Scientist: The target is a phasin family protein from Aeromonas: MMNMDVIKSFTEQMQGFAAPLTRYNQLLASNIEQLTRLQLASANAYAELGLNQLQAVGKVQDAQSLAALGQQFKEELDALTADGIKKSTGKA

The starting nanobody, numbered sequentially, is: QVQLQESGGGLVQAGGSLRLSCAASGSITRFSNMGWYRQAPGKQREFVAISLSRLTLYAGSVKGRFTISRDNAKNTVYLQMNSLEPEDTAVYYCNVESGGLEYWGQGTQVTVSA

A model of the two together, with the target as the first chain:
């Protein structure tokens, strides 16, 4: 048989768990949002580089310029990968 | 969604110099290609120069006379034009390539008199 004192005590115990559980959920959601934003920012940067590089190919008029364009693309890809590794280690 | 504003055009005698500027507003990144085209009366628009993040490219007709540079902090690209010749007379257009799209300025007139 449940009386009002037992119901009140149970309610107070459940309320005592709600704050720390809410806190954990907020921290988890914040971490997921941050990771998602970093992943989207990285994908957008690679896409931007690739699209802009493709547009530049149409302006190349000799083999030396084509080689320079390819080298520039590789250097920017390496830089983006390095930035992505640094940010994904949680230091960002 | 990029807006471009050119400046620096004008009238100059052959052998002279001009410096064009183009300020970009909107969605520009360090990977955006910023450059210049020109169109003389009765001719098609032709490539002049473009600045990528680590490389510049020039049309053969302007190599050694024109220099492109950019200031990424101001989203501005410059074209220093030296040893100008009457055949350089044209409307010069700023061009930005970003996200697979092209954006164009209104153009600035450059006139080189003999």
């Amino acid at each position: 048989m449940m009386n009002m004192d037992v119901i009140k005590s149970f309610t107070e115990q459940m309320q005592g768990f709600a704050a720390p559980l809410t806190r954990y959920n907020q921290l988890l959601a914040s971490n997921i949002e941050q990771l998602t934003r970093l992943q989207l920012a990285s994908a957008n940067a690679y896409a931007e580089l690739g699209l802009n590089q493709l547009q530049a190919v149409g302006k190349v008029q000799d083999a030396q310029s084509l080689a320079a364009l390819g080298q520039q693309f590789k250097e920017e890809l390496d830089a983006l990968t390095a930035d992505g590794i640094k940010k994904s280690t949680g230091k960002a | 969604q990029v807006q471009l504003q050119e400046s620096g055009g004008g009238l100059v005698q052959a052998g002279g110099s001009l410096r064009l500027s183009c300020a970009a507003s909107g969605s520009i990144t360090r990977f955006s290609n910023m450059g210049w085209y020109r169109q003389a009366p009765g001719k098609q628009r032709e490539f002049v120069a473009i600045s990528l993040s680590r490389l510049t490219l020039y049309a053969g007709s302007v190599k050694g006379r024109f220099t492109i540079s950019r200031d990424n902090a101001k989203n501005t690209v410059y074209l220093q034009m030296n040893s100008l010749e009457p055949e350089d007379t044209a409307v010069y257009y700023c061009n930005v390539e970003s996200g697979g799209l092209e954006y164009w300025g209104q153009g600035t007139q450059v006139t080189v008199s003999a």

Colleague: All structures and effects here come from comparing computed predictions, not from measurements.

Scientist: Weaker or stronger: the binder with T29S+N33E?

Colleague: Weaker, by prediction. In CDR1, Thr29 only grazes the target's Glu48, while Asn33 hydrogen-bonds to the backbone of the target's Asn52. A longer, charged glutamate may not fit there, but the variant has no reliable placement to inspect.

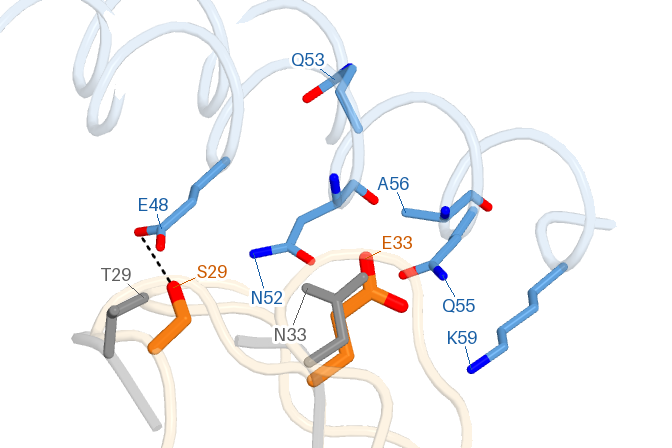
N33E and T29S near the target's Glu48 and Asn52, with old side chains gray, new ones orange and target residues blue. Dashes in these pictures mark polar contacts in a single prediction; the discussion ignores those that don't recur across predictions.

Scientist: Suppose S32A+N33E were present. Would the starting design become a poorer binder?

Colleague: Yes, a poorer one is predicted, again without a dependable arrangement. Ser32 in CDR1 merely brushes the target's Glu48 and Asn52, so suspicion falls on the recurring N33E, though it is never tested alone.

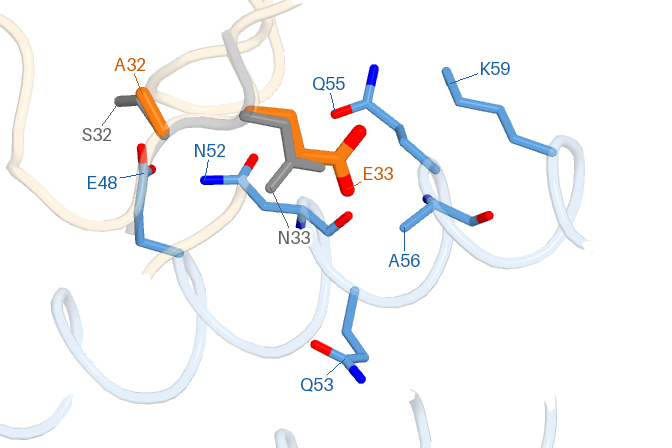
N33E and S32A near the target's Glu48 and Asn52, laid onto the earlier design's pose.

Scientist: Is the T29S+R30P+S53A variant expected to keep, gain or lose binding?

Colleague: Likely to lose it. Arg30 in CDR1 forms a salt bridge with the target's Glu76, and Ser53 in CDR2 hydrogen-bonds to the target's Gln72 and Glu76. Proline and alanine side chains can do neither, which may explain why docking becomes uncertain.

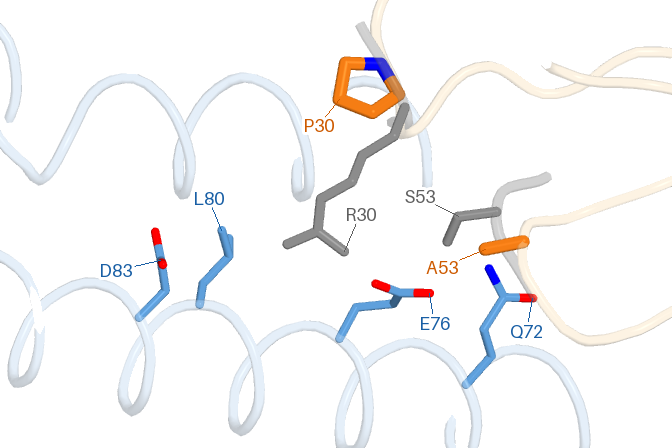
S53A and R30P near the target's Gln72 and Glu76.

Scientist: Does N33E+S98L leave binding intact?

Colleague: No, it is predicted to impair binding, with no convincing complex. Besides replacing Asn33, it removes the hydroxyl through which Ser98 in CDR3 bonds to the target's Glu48. Either loss could matter.

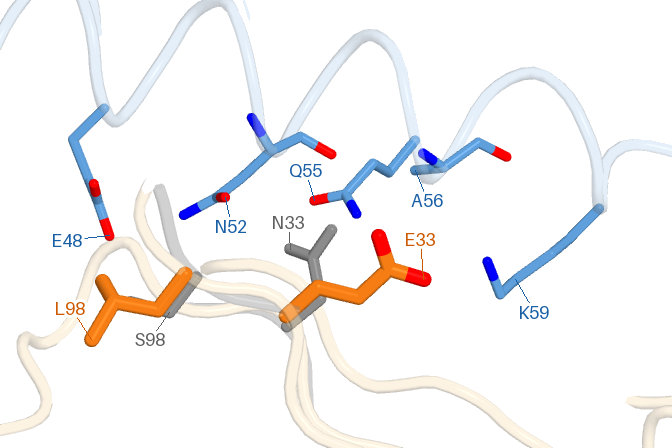
N33E and S98L near the target's Glu48 and Asn52, laid onto the earlier design's pose.

Scientist: Does F31Y+N33K+L55G make the binder stickier?

Colleague: No, less sticky in the prediction, and its placement is unclear. Phe31 in CDR1 rests against the target's Glu48, Leu49, Glu76 and Leu80, and Leu55 in CDR2 against the target's Ala68, Leu69 and Gln72. Glycine gives up that side-chain packing, while tyrosine adds a hydroxyl and lysine a charge; I cannot separate their effects.

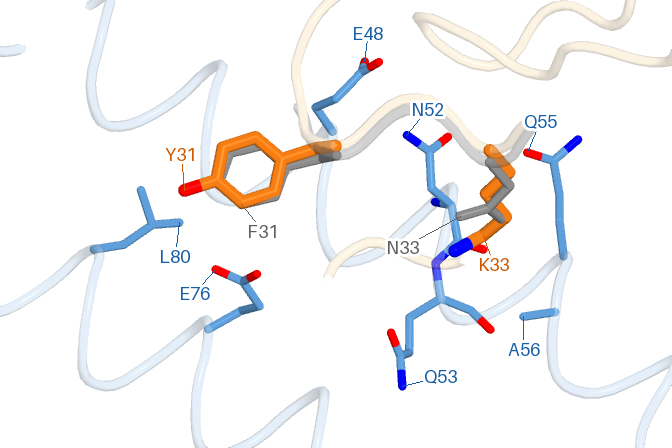
F31Y and N33K near the target's Glu48, Asn52, Glu76 and Leu80, laid onto the earlier design's pose.

Scientist: If N33R+L57E went in, would the complex be more or less stable?

Colleague: Less stable, as modelled, with no trustworthy pose. Leu57 in CDR2 lightly touches the target's Ala56, Val60 and Ser65, a largely nonpolar spot that may not suit glutamate. Arginine may also be too long to replace Asn33 against the target's Asn52.

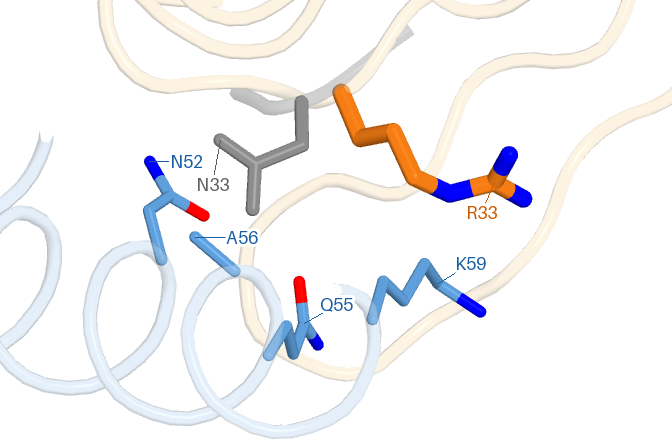
N33R near the target's Asn52, Gln55, Ala56 and Lys59.

Scientist: Weaker or stronger with L57N+S98Q?

Colleague: Predicted weaker, and the docking is unresolved. Asparagine makes Leu57's position polar, and glutamine may overreach where Ser98 bonds to the target's Glu48. The starting design remains the best design so far.

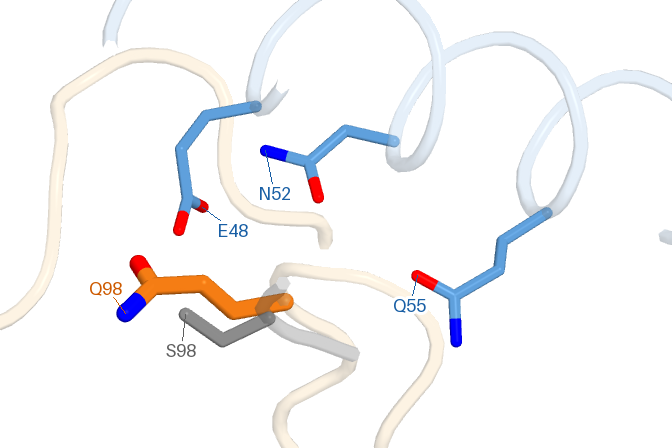
S98Q near the target's Glu48, Asn52 and Gln55.

Scientist: Suppose L55I+G99R were present. Would it become a poorer binder?

Colleague: No, a better one is predicted. Gly99 in CDR3 offered only backbone hydrogen bonds, to the target's Glu48 and Asn52. Arg99 keeps the latter, and lies against Glu48 in a salt bridge, matching positive charge to negative. Ile55 preserves leucine's packing and adds a backbone bond to the target's Gln72. Either could help, and both carry forward.

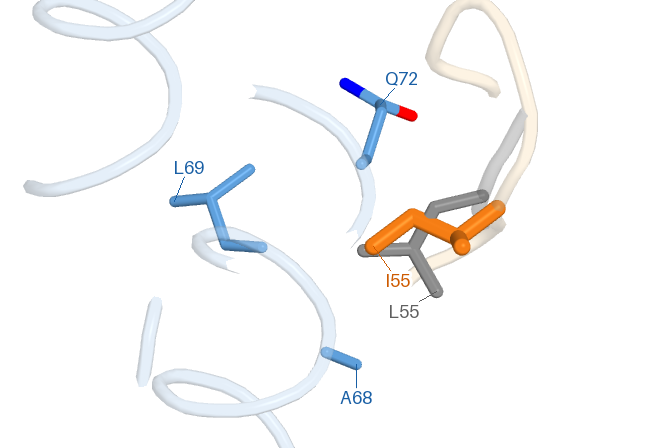
L55I beside the target's Ala68, Leu69 and Gln72.

Scientist: Should I expect T29S+F31W+I55L to keep, gain or lose binding?

Colleague: Likely to gain, relative to the best design so far. Trp31 retains phenylalanine's contacts, extends its packing to the target's Ala45 and Asn52, and hydrogen-bonds to the target's Glu76. A larger ring with an NH donor plausibly suits this partly greasy, partly acidic patch.

Ser29 keeps a hydrogen bond that Thr29 had acquired with the target's Glu48, but loses the packing. The restored Leu55 loses contact with the target's Gln72, and Arg30 loses its salt bridge. All these mutations carry forward, with the credit undivided.

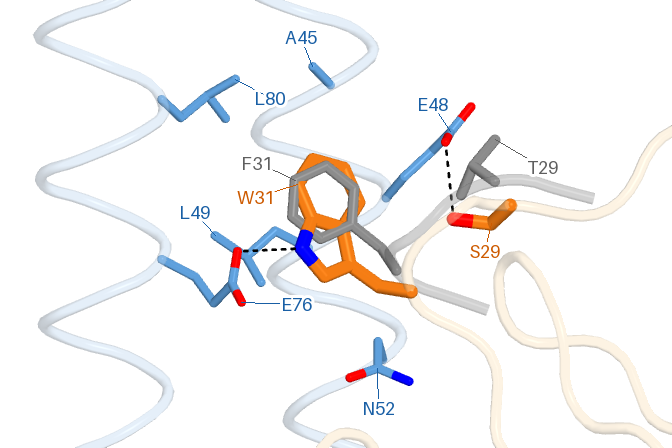
F31W and T29S near the target's Ala45, Glu48, Leu49, Asn52, Glu76 and Leu80.

Scientist: Does N33L+G100Y leave binding intact?

Colleague: No, predicted binding suffers. Leu33 trades asparagine's hydrogen bond to the target's Asn52 for packing against it and the target's Gln55, Ala56 and Lys59. Tyr100 in CDR3 keeps glycine's backbone bond to Gln55 and adds packing there and on the target's Leu51. However, the binder's Leu101 loses its bond to Gln55, and Trp31 its packing on Asn52. Added bulk may disturb the neighbours, and the step is not kept.

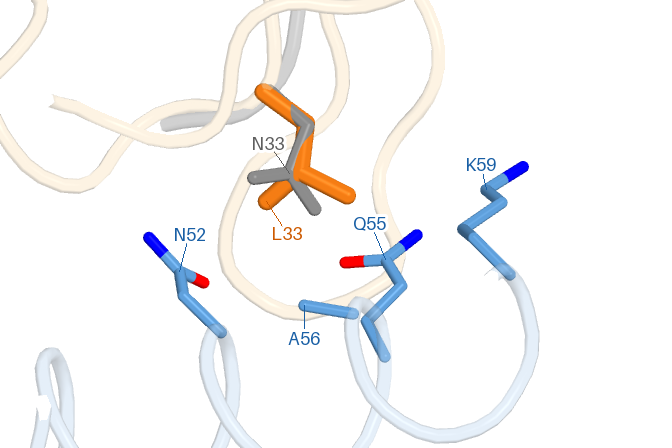
N33L beside the target's Asn52, Gln55, Ala56 and Lys59.

Scientist: Does S29R+S53T+E97D make it stickier?

Colleague: No, less sticky by prediction, with no clear binding position. Glu97 in CDR3 lies against the target's Gln55 and pairs with the target's Lys59, which the shorter aspartate may struggle to reach. Arginine also replaces Ser29's small hydroxyl beside the target's Glu48, while Ser53 makes only faint contact by now. The cause remains open.

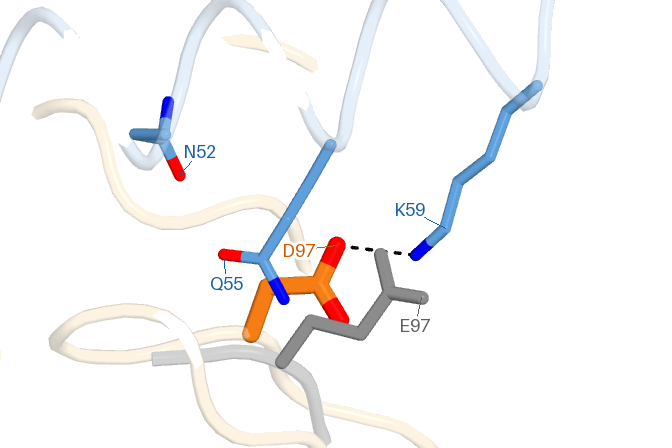
E97D near the target's Asn52, Gln55 and Lys59.

Scientist: With L52I+L55K, would the complex be more or less stable?

Colleague: Much less stable, as computed, and no pose is credible. In CDR2, Leu52 sits against the target's Ala56 and Lys59, and Leu55 against the target's Ala68 and Leu69. Isoleucine branches closer to the backbone, and lysine brings charge to a nonpolar patch; either might spoil the fit.

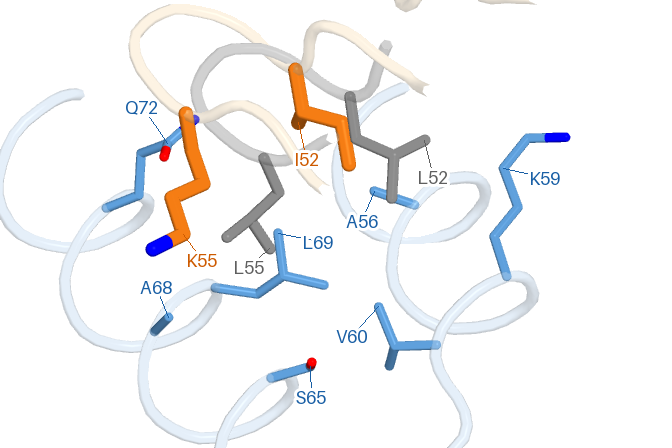
L52I and L55K near the target's Ala56, Lys59, Ala68 and Leu69.

Scientist: Weaker or stronger with R30P+W31F+R99L?

Colleague: Far weaker, the prediction says, with uncertain docking. Phenylalanine lacks Trp31's donor for the target's Glu76, and leucine lacks Arg99's charge for the target's Glu48. Arg30 now hardly meets the target, but proline could distort its loop.

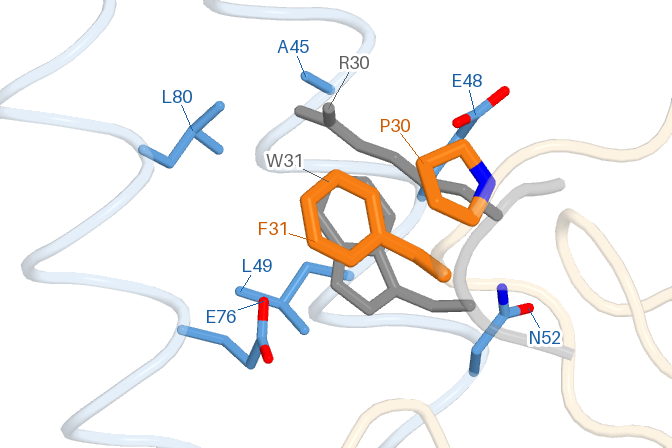
W31F and R30P near the target's Ala45, Glu48, Leu49, Glu76 and Leu80.

Scientist: Suppose S53T+T56P were present. Would it become a poorer binder?

Colleague: No, a far better one is predicted. Ser53 only skimmed the target's Asn52 and Gln72; Thr53 hydrogen-bonds to the first and packs against the second, as suits a hydroxyl with an added methyl. Neither Thr56 nor Pro56 makes steady contact, though proline may stiffen CDR2. S53T also appeared in a losing combination, so I credit the pair, which joins the best design so far.

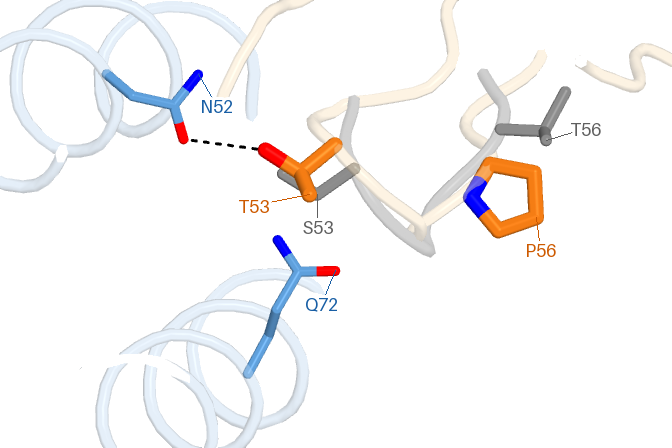
S53T and T56P, with the target's Asn52 and Gln72.

Scientist: Is W31I+R99H expected to keep, gain or lose binding?

Colleague: Likely to lose a great deal. Ile31 still packs against the target's Glu48 and Leu49, but gives up tryptophan's reach to the target's Ala45, Glu76 and Leu80. His99 offers Glu48 a backbone bond in place of arginine's salt bridge. The binder's Gly100 and Leu101 also release the target's Gln55. Arg30 regains its salt bridge, apparently without compensating.

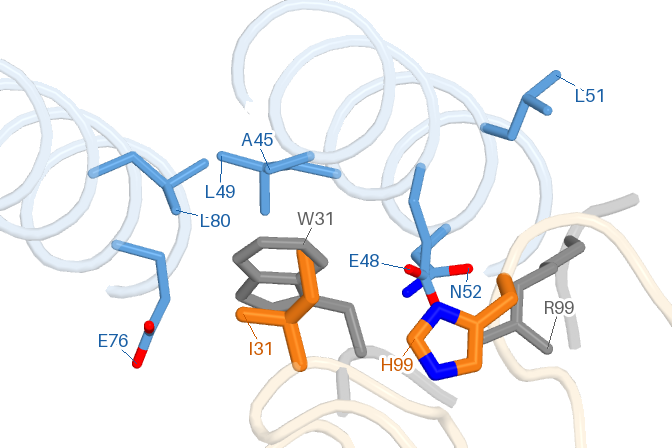
W31I and R99H near the target's Glu48, Leu49, Glu76 and Leu80.

Scientist: Does S32T+R54L leave binding intact?

Colleague: No, it impairs predicted binding. Thr32, like serine, just brushes the target's Asn52. In CDR2, Leu54 keeps arginine's backbone bond to the target's Gln72, but loses the packing there and the salt bridges to the target's Glu75 and Glu76. That lost charge pairing is the likelier cause.

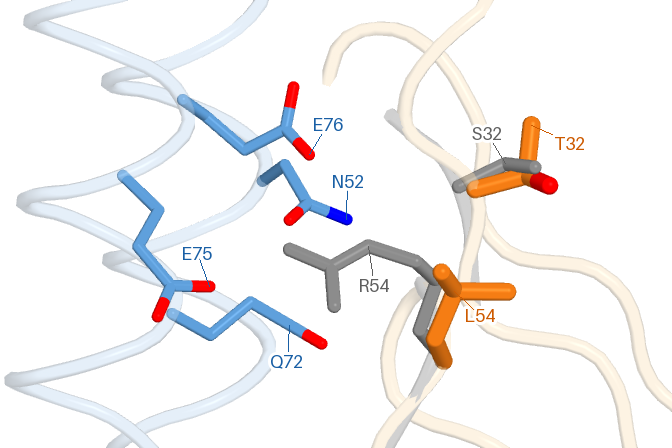
R54L and S32T near the target's Asn52, Gln72, Glu75 and Glu76.

Scientist: Which design is best overall?

Colleague: The one carrying T29S+F31W+S53T+T56P+G99R, predicted to bind far better than the start, with a confidently modelled interface: QVQLQESGGGLVQAGGSLRLSCAASGSISRWSNMGWYRQAPGKQREFVAISLTRLPLYAGSVKGRFTISRDNAKNTVYLQMNSLEPEDTAVYYCNVESRGLEYWGQGTQVTVSA

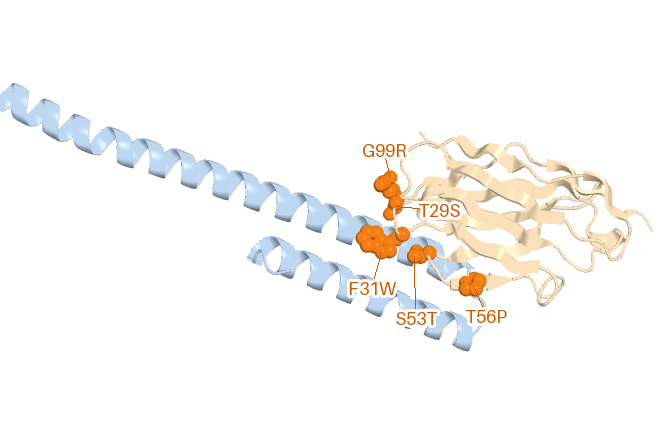
The final complex, with the target pale blue, the binder pale orange and side chains that differ from the start as orange spheres.

Scientist: What does this target want from a binder?

Colleague: The predictions favor matching a helical surface that mixes charges with nonpolar patches. They favor tryptophan at binder position 31, spanning the target's Ala45, Leu49, Glu76 and Leu80, and hydrophobic residues at binder positions 52, 55 and 57, covering the target's Ala56, Val60, Ala68 and Leu69.

For charge pairing, they favor Arg99 opposite the target's Glu48, Arg54 opposite its Glu75 and Glu76, and Glu97 opposite its Lys59. Compact polar residues, the binder's Asn33 and Thr53, suit the target's Asn52, with Pro56 accompanying Thr53 in CDR2.

They disfavor replacing the binder's Asn33, shrinking Trp31, losing those arginines, putting proline at 30, or putting charge at 55 or 57. Because the mutations come in combinations, each single-position preference remains an inference.